# Mutating a nanobody against a TerB family protein

The target was a TerB family tellurite resistance protein from a Flavobacteriales bacterium.

Target sequence: MEFSENREERIAILTMLTHVSDMDGNIDEREELLIRSIAIKLNIDEQTTDDILSGTLSAEIKAPTDEWDRIPYFQMCVMASGVNGDFNEKETLYCKRLGMRLGLRDATLDKAIELFKQYYPKSVPLDLLKKTFQVNHN

Starting nanobody, numbered sequentially along the chain: QVQLVQSGGGLVQAGGSLRLSCAASVRVRRIFKMGWYRQAPGKQRELVADITRRGKINYADSGKGRFTISRDNAKNTVYLQMNRLKPEDTAVYYCHALLVGLGITEAWGQGTQVTVSS

Folding the sequences together gives this model.
Amino acid sequence: MEFSENREERIAILTMLTHVSDMDGNIDEREELLIRSIAIKLNIDEQTTDDILSGTLSAEIKAPTDEWDRIPYFQMCVMASGVNGDFNEKETLYCKRLGMRLGLRDATLDKAIELFKQYYPKSVPLDLLKKTFQVNHN
Amino acid sequence: QVQLVQSGGGLVQAGGSLRLSCAASVRVRRIFKMGWYRQAPGKQRELVADITRRGKINYADSGKGRFTISRDNAKNTVYLQMNRLKPEDTAVYYCHALLVGLGITEAWGQGTQVTVSS
């Protein structure tokens, strides 16, 4: 796993994924399934995941502030949905909804997905992600 | 590796009740959703009911109000209480589980015959 050893950051990311806007409504079953897949990849136990999803766990938000630091977590969402190599339109849509909860812009999400597909089944190296998306930030 | 072991079923007169049970043996994967499907002769397999880990329940219309699904997360077991059974409930009932691990996978039980005599 390429992500922070800081458990608090990993929990904060998962918490962000569970937050919905009034326009999005409640977390649906498909989104919950993806969130639980991500929790496993973030090495967050099932009970803690249940507590986050129920709102029982009240955690301080310490997610990375910069867009490019959140893109590796978005890659995790996309790889979880495409584990069988099928990046179908429906699963892509659910991943983009989660990516927006991570604060990523729509154009960033589309560009990232195309890059992730090119590397499948391997993850895009962190350095390439930063170079590709950090330039666009400026 | 996941195995779903079903129990219950059999022959019952119309108006009677049956309880189906399904236990999952899971070592490295988490069970997200469990439930039952059924298949009558000449028909496609259809959902009867399912329940997620958080207890969200979905019932198909055909059994709504007569069937009750429940889940024991500690035992990885799901139960279907079927009351006021009708001949049209006659089918093979299959346990189903949706699992999360390194990927998303499904498992199916062996099936059990439910026969409701008129």

All structures and binding effects here were computed, not measured, and may be mistaken.

## I31S

Binder I31, in the CDR1 loop, only grazed target E46. Replacing it with serine was predicted to diminish binding. The mutant could not be placed reliably on the target. So faint a contact hardly explained this, though isoleucine may have supported the loop's shape.

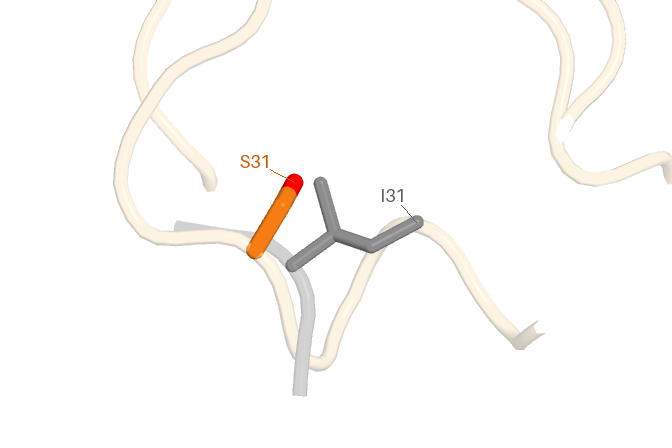
I31S overlaid on the earlier pose, with the old side chain gray and the new one orange; target residues, blue in close-ups, were too distant to draw. The close-ups each come from a single predicted structure, whose polar contacts are dashed; only those that persist from model to model count as bonds in the text.

## G101L

In the binder's CDR3 loop, G101 brushed target I40. Leucine here was expected to diminish binding, so the starting sequence remained the working design. No dependable binding geometry emerged. The loop may have needed glycine's flexibility or lacked room for a side chain.

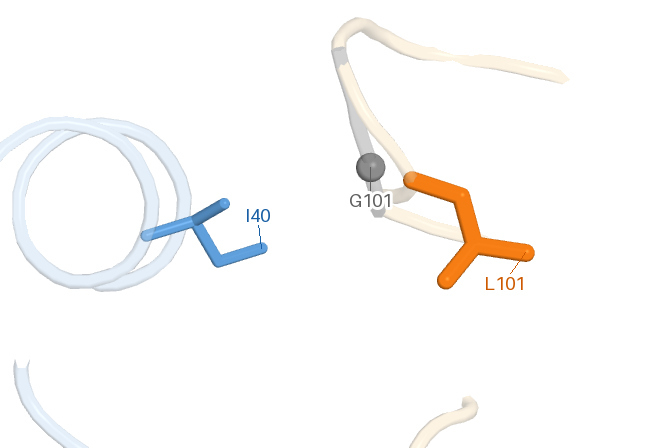
G101L overlaid on the earlier pose, beside target I40.

## F32R

Binder F32, in CDR1, rested against target E29, E32, L33 and R36. The mutation to arginine was predicted to diminish binding and left the nanobody's position uncertain. Despite the nearby glutamates, a flexible, positive side chain was apparently a poor substitute for a nonpolar ring lying against the helix.

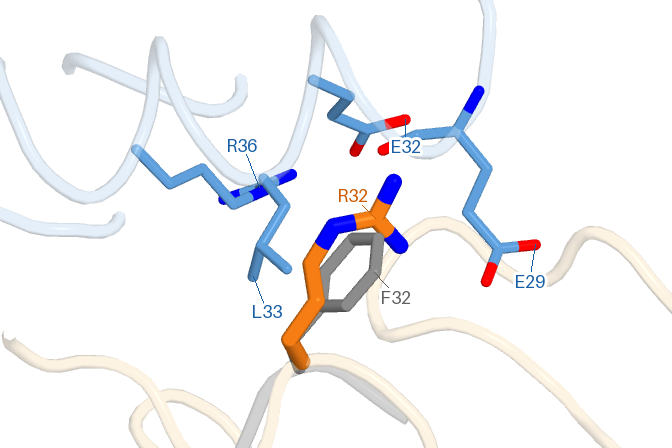
F32R overlaid on the earlier pose, with target E29, E32, L33 and R36.

## F32Y

Tyrosine added just a hydroxyl to the same binder ring facing target E29, E32, L33 and R36. This too diminished predicted binding, with no trustworthy arrangement of the complex. Together, the F32 mutants suggested a snug site that tolerated extra length or polarity poorly, and phenylalanine stayed.

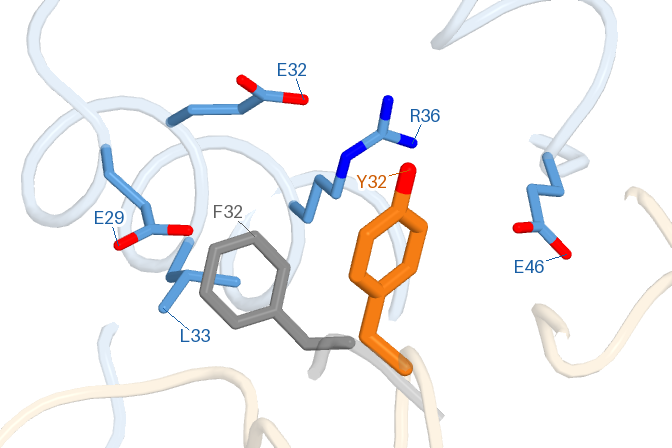
F32Y with target E29, E32, L33, R36 and E46.

## V100Y

Binder V100, in CDR3, lay against target S37 and I40. Tyrosine was predicted to boost binding, and this mutant became the working design.

Y100 kept those contacts, reached target L33 and R36, and hydrogen-bonded to target E46. Its ring probably covered more of the helix while its hydroxyl found a polar partner. That apparently outweighed losses elsewhere: binder R30 gave up its contact with target I40 and its hydrogen bond to the I44 backbone, and binder R53 stopped packing against target D50.

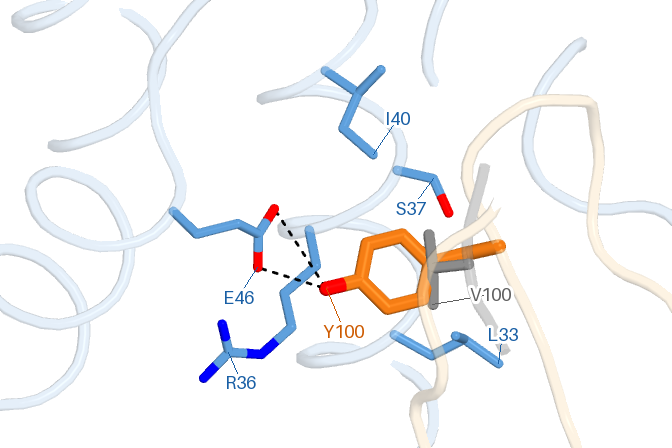
V100Y with target L33, R36, S37, I40 and E46.

## R53S, L102G and G103N

This mutant combined R53S in CDR2 with L102G and G103N in CDR3. Binder R53 had formed salt bridges with target E46 and D50 but also pressed against the positively charged target R36. Binder L102 and G103 had no lasting contacts. Together the mutations were predicted to boost binding, and all were carried forward.

S53 had no stable partner, the G102 backbone hydrogen-bonded to target K41, and N103 touched target A80. Binder R30 regained target I40, and Y100 now also packed against target E46. Relief of charge repulsion or a better-seated CDR3 could have helped, but no single mutation could be credited.

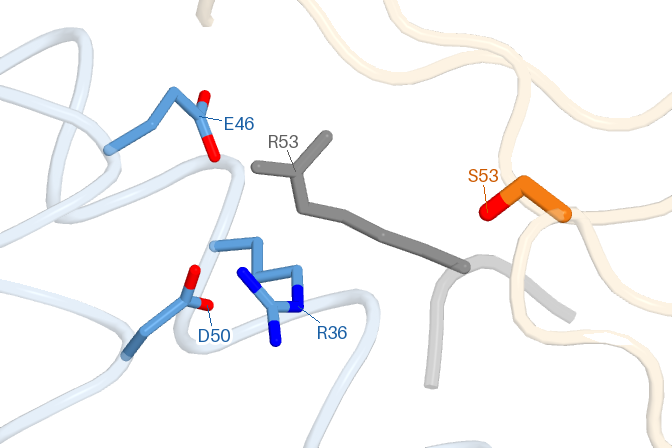
R53S with target R36, E46 and D50.

## T105L

Binder T105, in CDR3, made only glancing contact with target N84. Leucine diminished computed binding and was not kept. L105 found no consistent partner, and Y100 stopped packing against target E46. Backbone hydrogen bonds from binder G102 to target K41 and from binder I104 to target N84 also disappeared. Threonine, which branches close to the backbone, may have helped hold its neighbors in position.

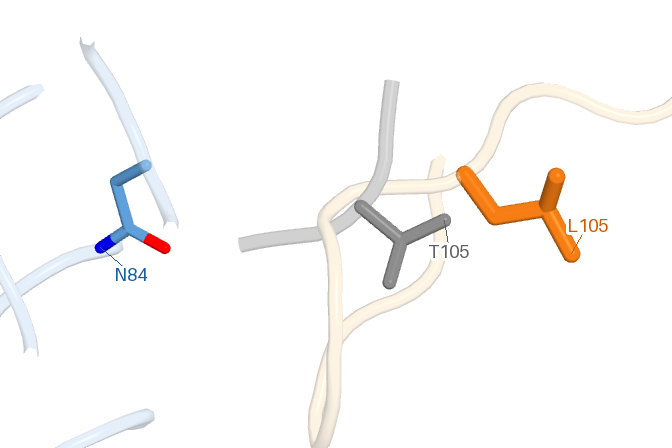
T105L with target N84.

## R29H

Binder R29, in CDR1, had no persistent contact with the target. Histidine was predicted to boost binding and joined the working design. H29 did not engage the target either, but the binder's N103 backbone gained a hydrogen bond to target S37, while binder R30 lost target I40. The effect was presumably indirect, and the contacts did not establish its cause.

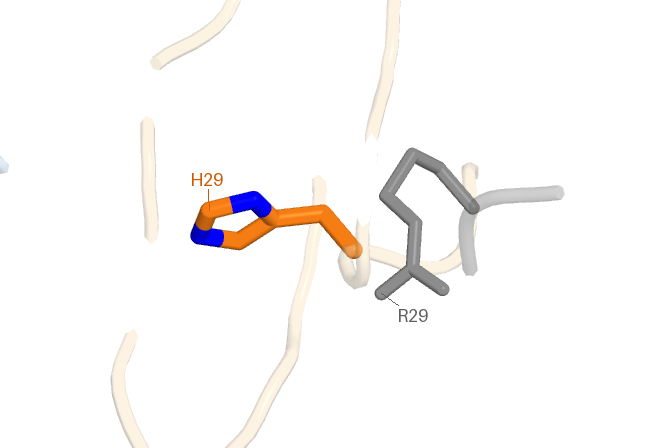
R29H, with no target residue near enough to draw.

## V28G

Neighboring binder V28 likewise lacked a regular target partner. With glycine there, predicted binding diminished, so valine stayed. G28 added no contact, the hydrogen bond from binder N103 to target S37 vanished, and binder I104 lost target V83. A floppier CDR1 may have unsettled CDR3.

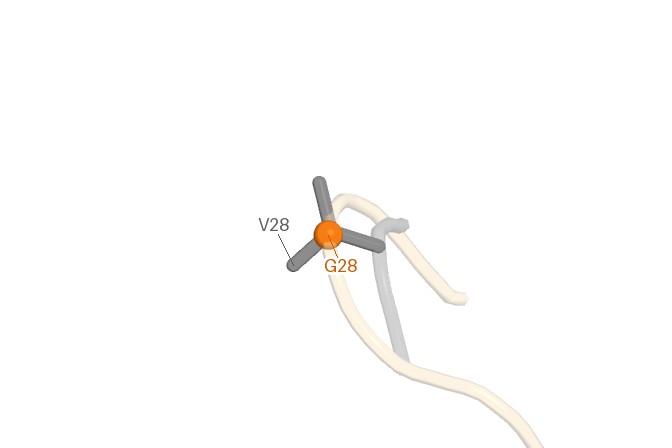
V28G, with no target residue within drawing range.

## I104P

In the working design, binder I104 nestled among target L33, L34, S81 and V83, and its backbone hydrogen-bonded to the backbones of target G82 and N84. Proline was predicted to diminish binding greatly.

The nanobody shifted, and P104 made no sustained contact. Binder Y100 lost its packing against target S37 and E46, and N103 lost its bond to target S37. Proline has no backbone NH and restricts the chain's shape, so it probably disrupted both the backbone pairing and the hydrophobic fit.

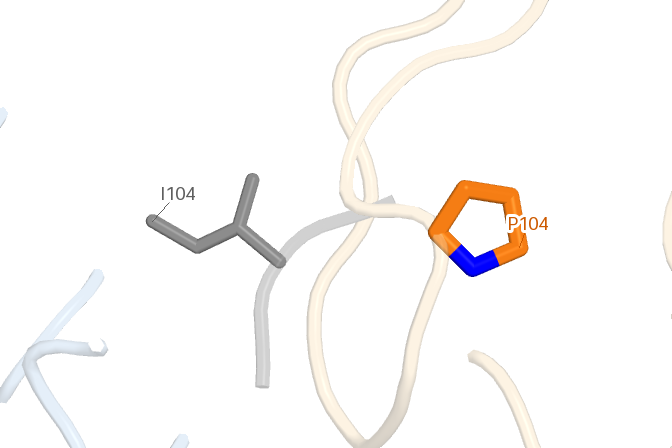
I104P with the old binder overlaid on the new pose and no target residue close enough to draw.

## R30K

Binder R30, in CDR1, leaned on target E46 and formed a salt bridge with it. Lysine left predicted binding essentially unchanged, and the working design kept arginine. K30 touched target I40 and E46 without the salt bridge, suggesting that the bridge contributed little or that the new packing compensated.

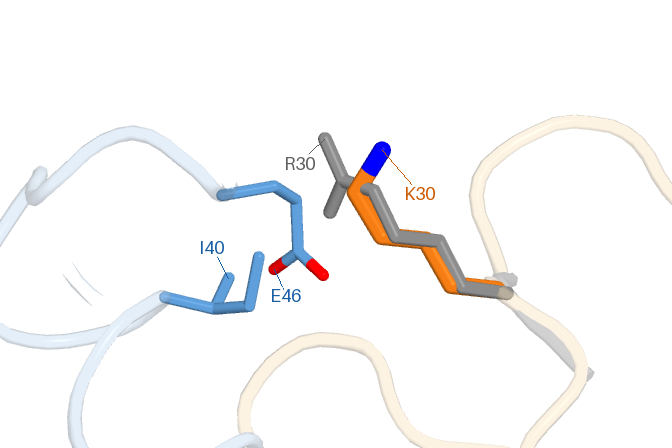
Binder R30K with target I40 and E46.

## L99V, G101D and T105V

Binder L99, G101 and T105 lightly touched target L33, I40 and N84, respectively. Changing them together to valine, aspartate and valine was predicted to diminish binding sharply. No reliable complex emerged, and the individual effects could not be separated. As with G101L and T105L, residues with little direct contact may have mattered for the shape of CDR3.

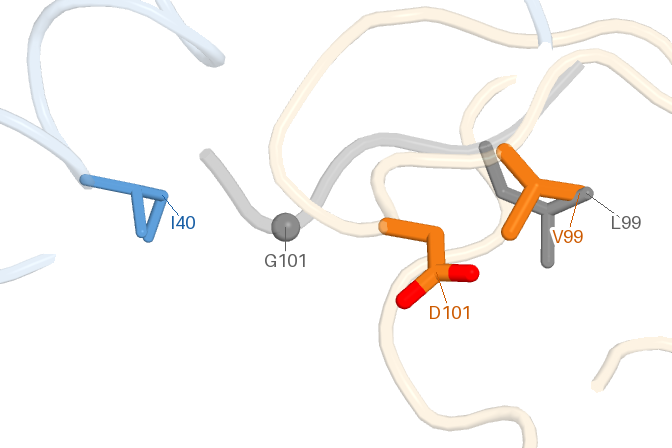
G101D and L99V overlaid on the earlier pose, with target I40.

## Y100P

Binder Y100 spanned target L33, R36, S37, I40 and E46, hydrogen-bonding to the last. Modelled binding diminished greatly with proline in its place.

P100 still touched all of these except E46, while binder N103 lost its bond to target S37. New backbone hydrogen bonds joined binder G101 to target S37 and binder I104 to target A80, and binder E106 met target V83. These gains did not compensate. As with valine, the missing ring and its reach to E46 probably mattered, and proline may also have strained the loop.

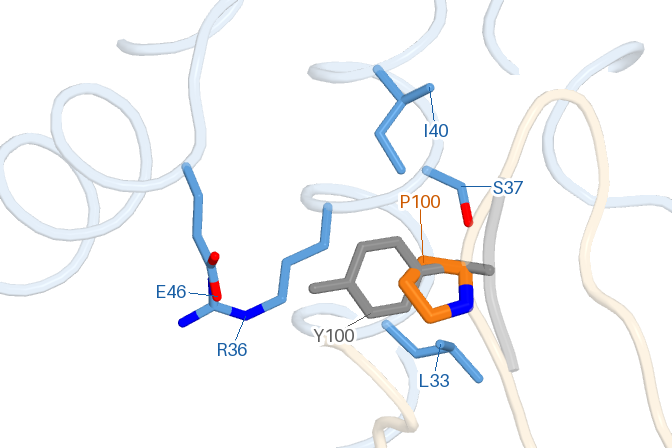
Y100P with target L33, R36, S37, I40 and E46.

## R30T

Threonine removed the positive charge with which binder R30 paired with target E46. Predicted binding stayed about level, and arginine was retained. T30 had no enduring target contact, so this mutant and R30K together suggested that the salt bridge was dispensable. Exposed charge pairs often add little because water competes for both partners.

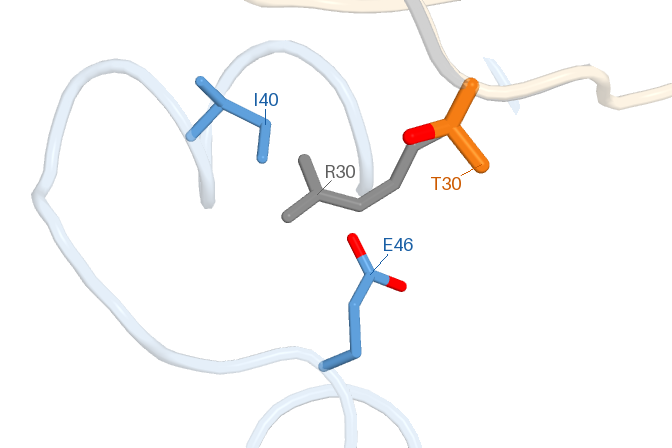
Binder R30T with target I40 and E46.

## I104F

Phenylalanine replaced binder I104, which sat among target L33, L34, S81 and V83 and paired with the backbone at G82 and N84. The mutation was predicted to diminish binding severely and was dropped.

The nanobody moved, leaving F104 without a stable contact. Binder R54 and L98 gained packing against target D50 and E29, respectively, but binder K33 lost its packing against E29, as did Y100 against S37 and E46. Alongside I104P, this suggested that the site required a particular shape as well as hydrophobicity.

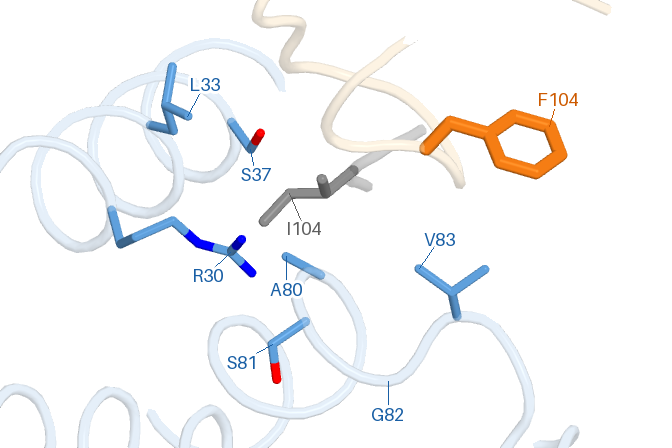
I104F with target R30, L33, S37, A80, S81, G82 and V83.

## The final design and what the target favored

The best design carried R29H, R53S, V100Y, L102G and G103N. Together these were predicted to boost binding greatly over the start, with moderate confidence in the modelled interface.

Final sequence: QVQLVQSGGGLVQAGGSLRLSCAASVRVHRIFKMGWYRQAPGKQRELVADITSRGKINYADSGKGRFTISRDNAKNTVYLQMNRLKPEDTAVYYCHALLYGGNITEAWGQGTQVTVSS

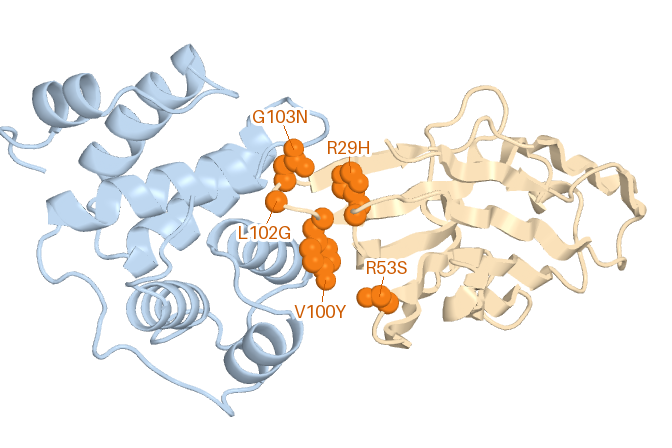
The final complex, with the target pale blue, the binder pale orange and side chains that differ from the start as orange spheres.

The predictions favored a binder that covered the target helix from E29 to I40 and paired with the target loop from G82 to N84. The main anchors were phenylalanine at binder position 32, tyrosine at 100 reaching target E46, and isoleucine at 104 combining a branched hydrophobic side chain with backbone hydrogen bonds. Further contacts, untested by mutation, joined binder K33, R54, L98 and E106 to target E29, D50, L33 and N84, respectively.

Around these anchors, the predictions favored binder V28, H29, G101 and T105, plus S53, G102 and N103 as a set, while position 30 tolerated lysine or threonine. They disfavored arginine or tyrosine at 32, proline at 100 or 104, and phenylalanine at 104. They also disfavored serine at 31 and leucine at 101 or 105, positions that scarcely touched the target but may have shaped the binding loops.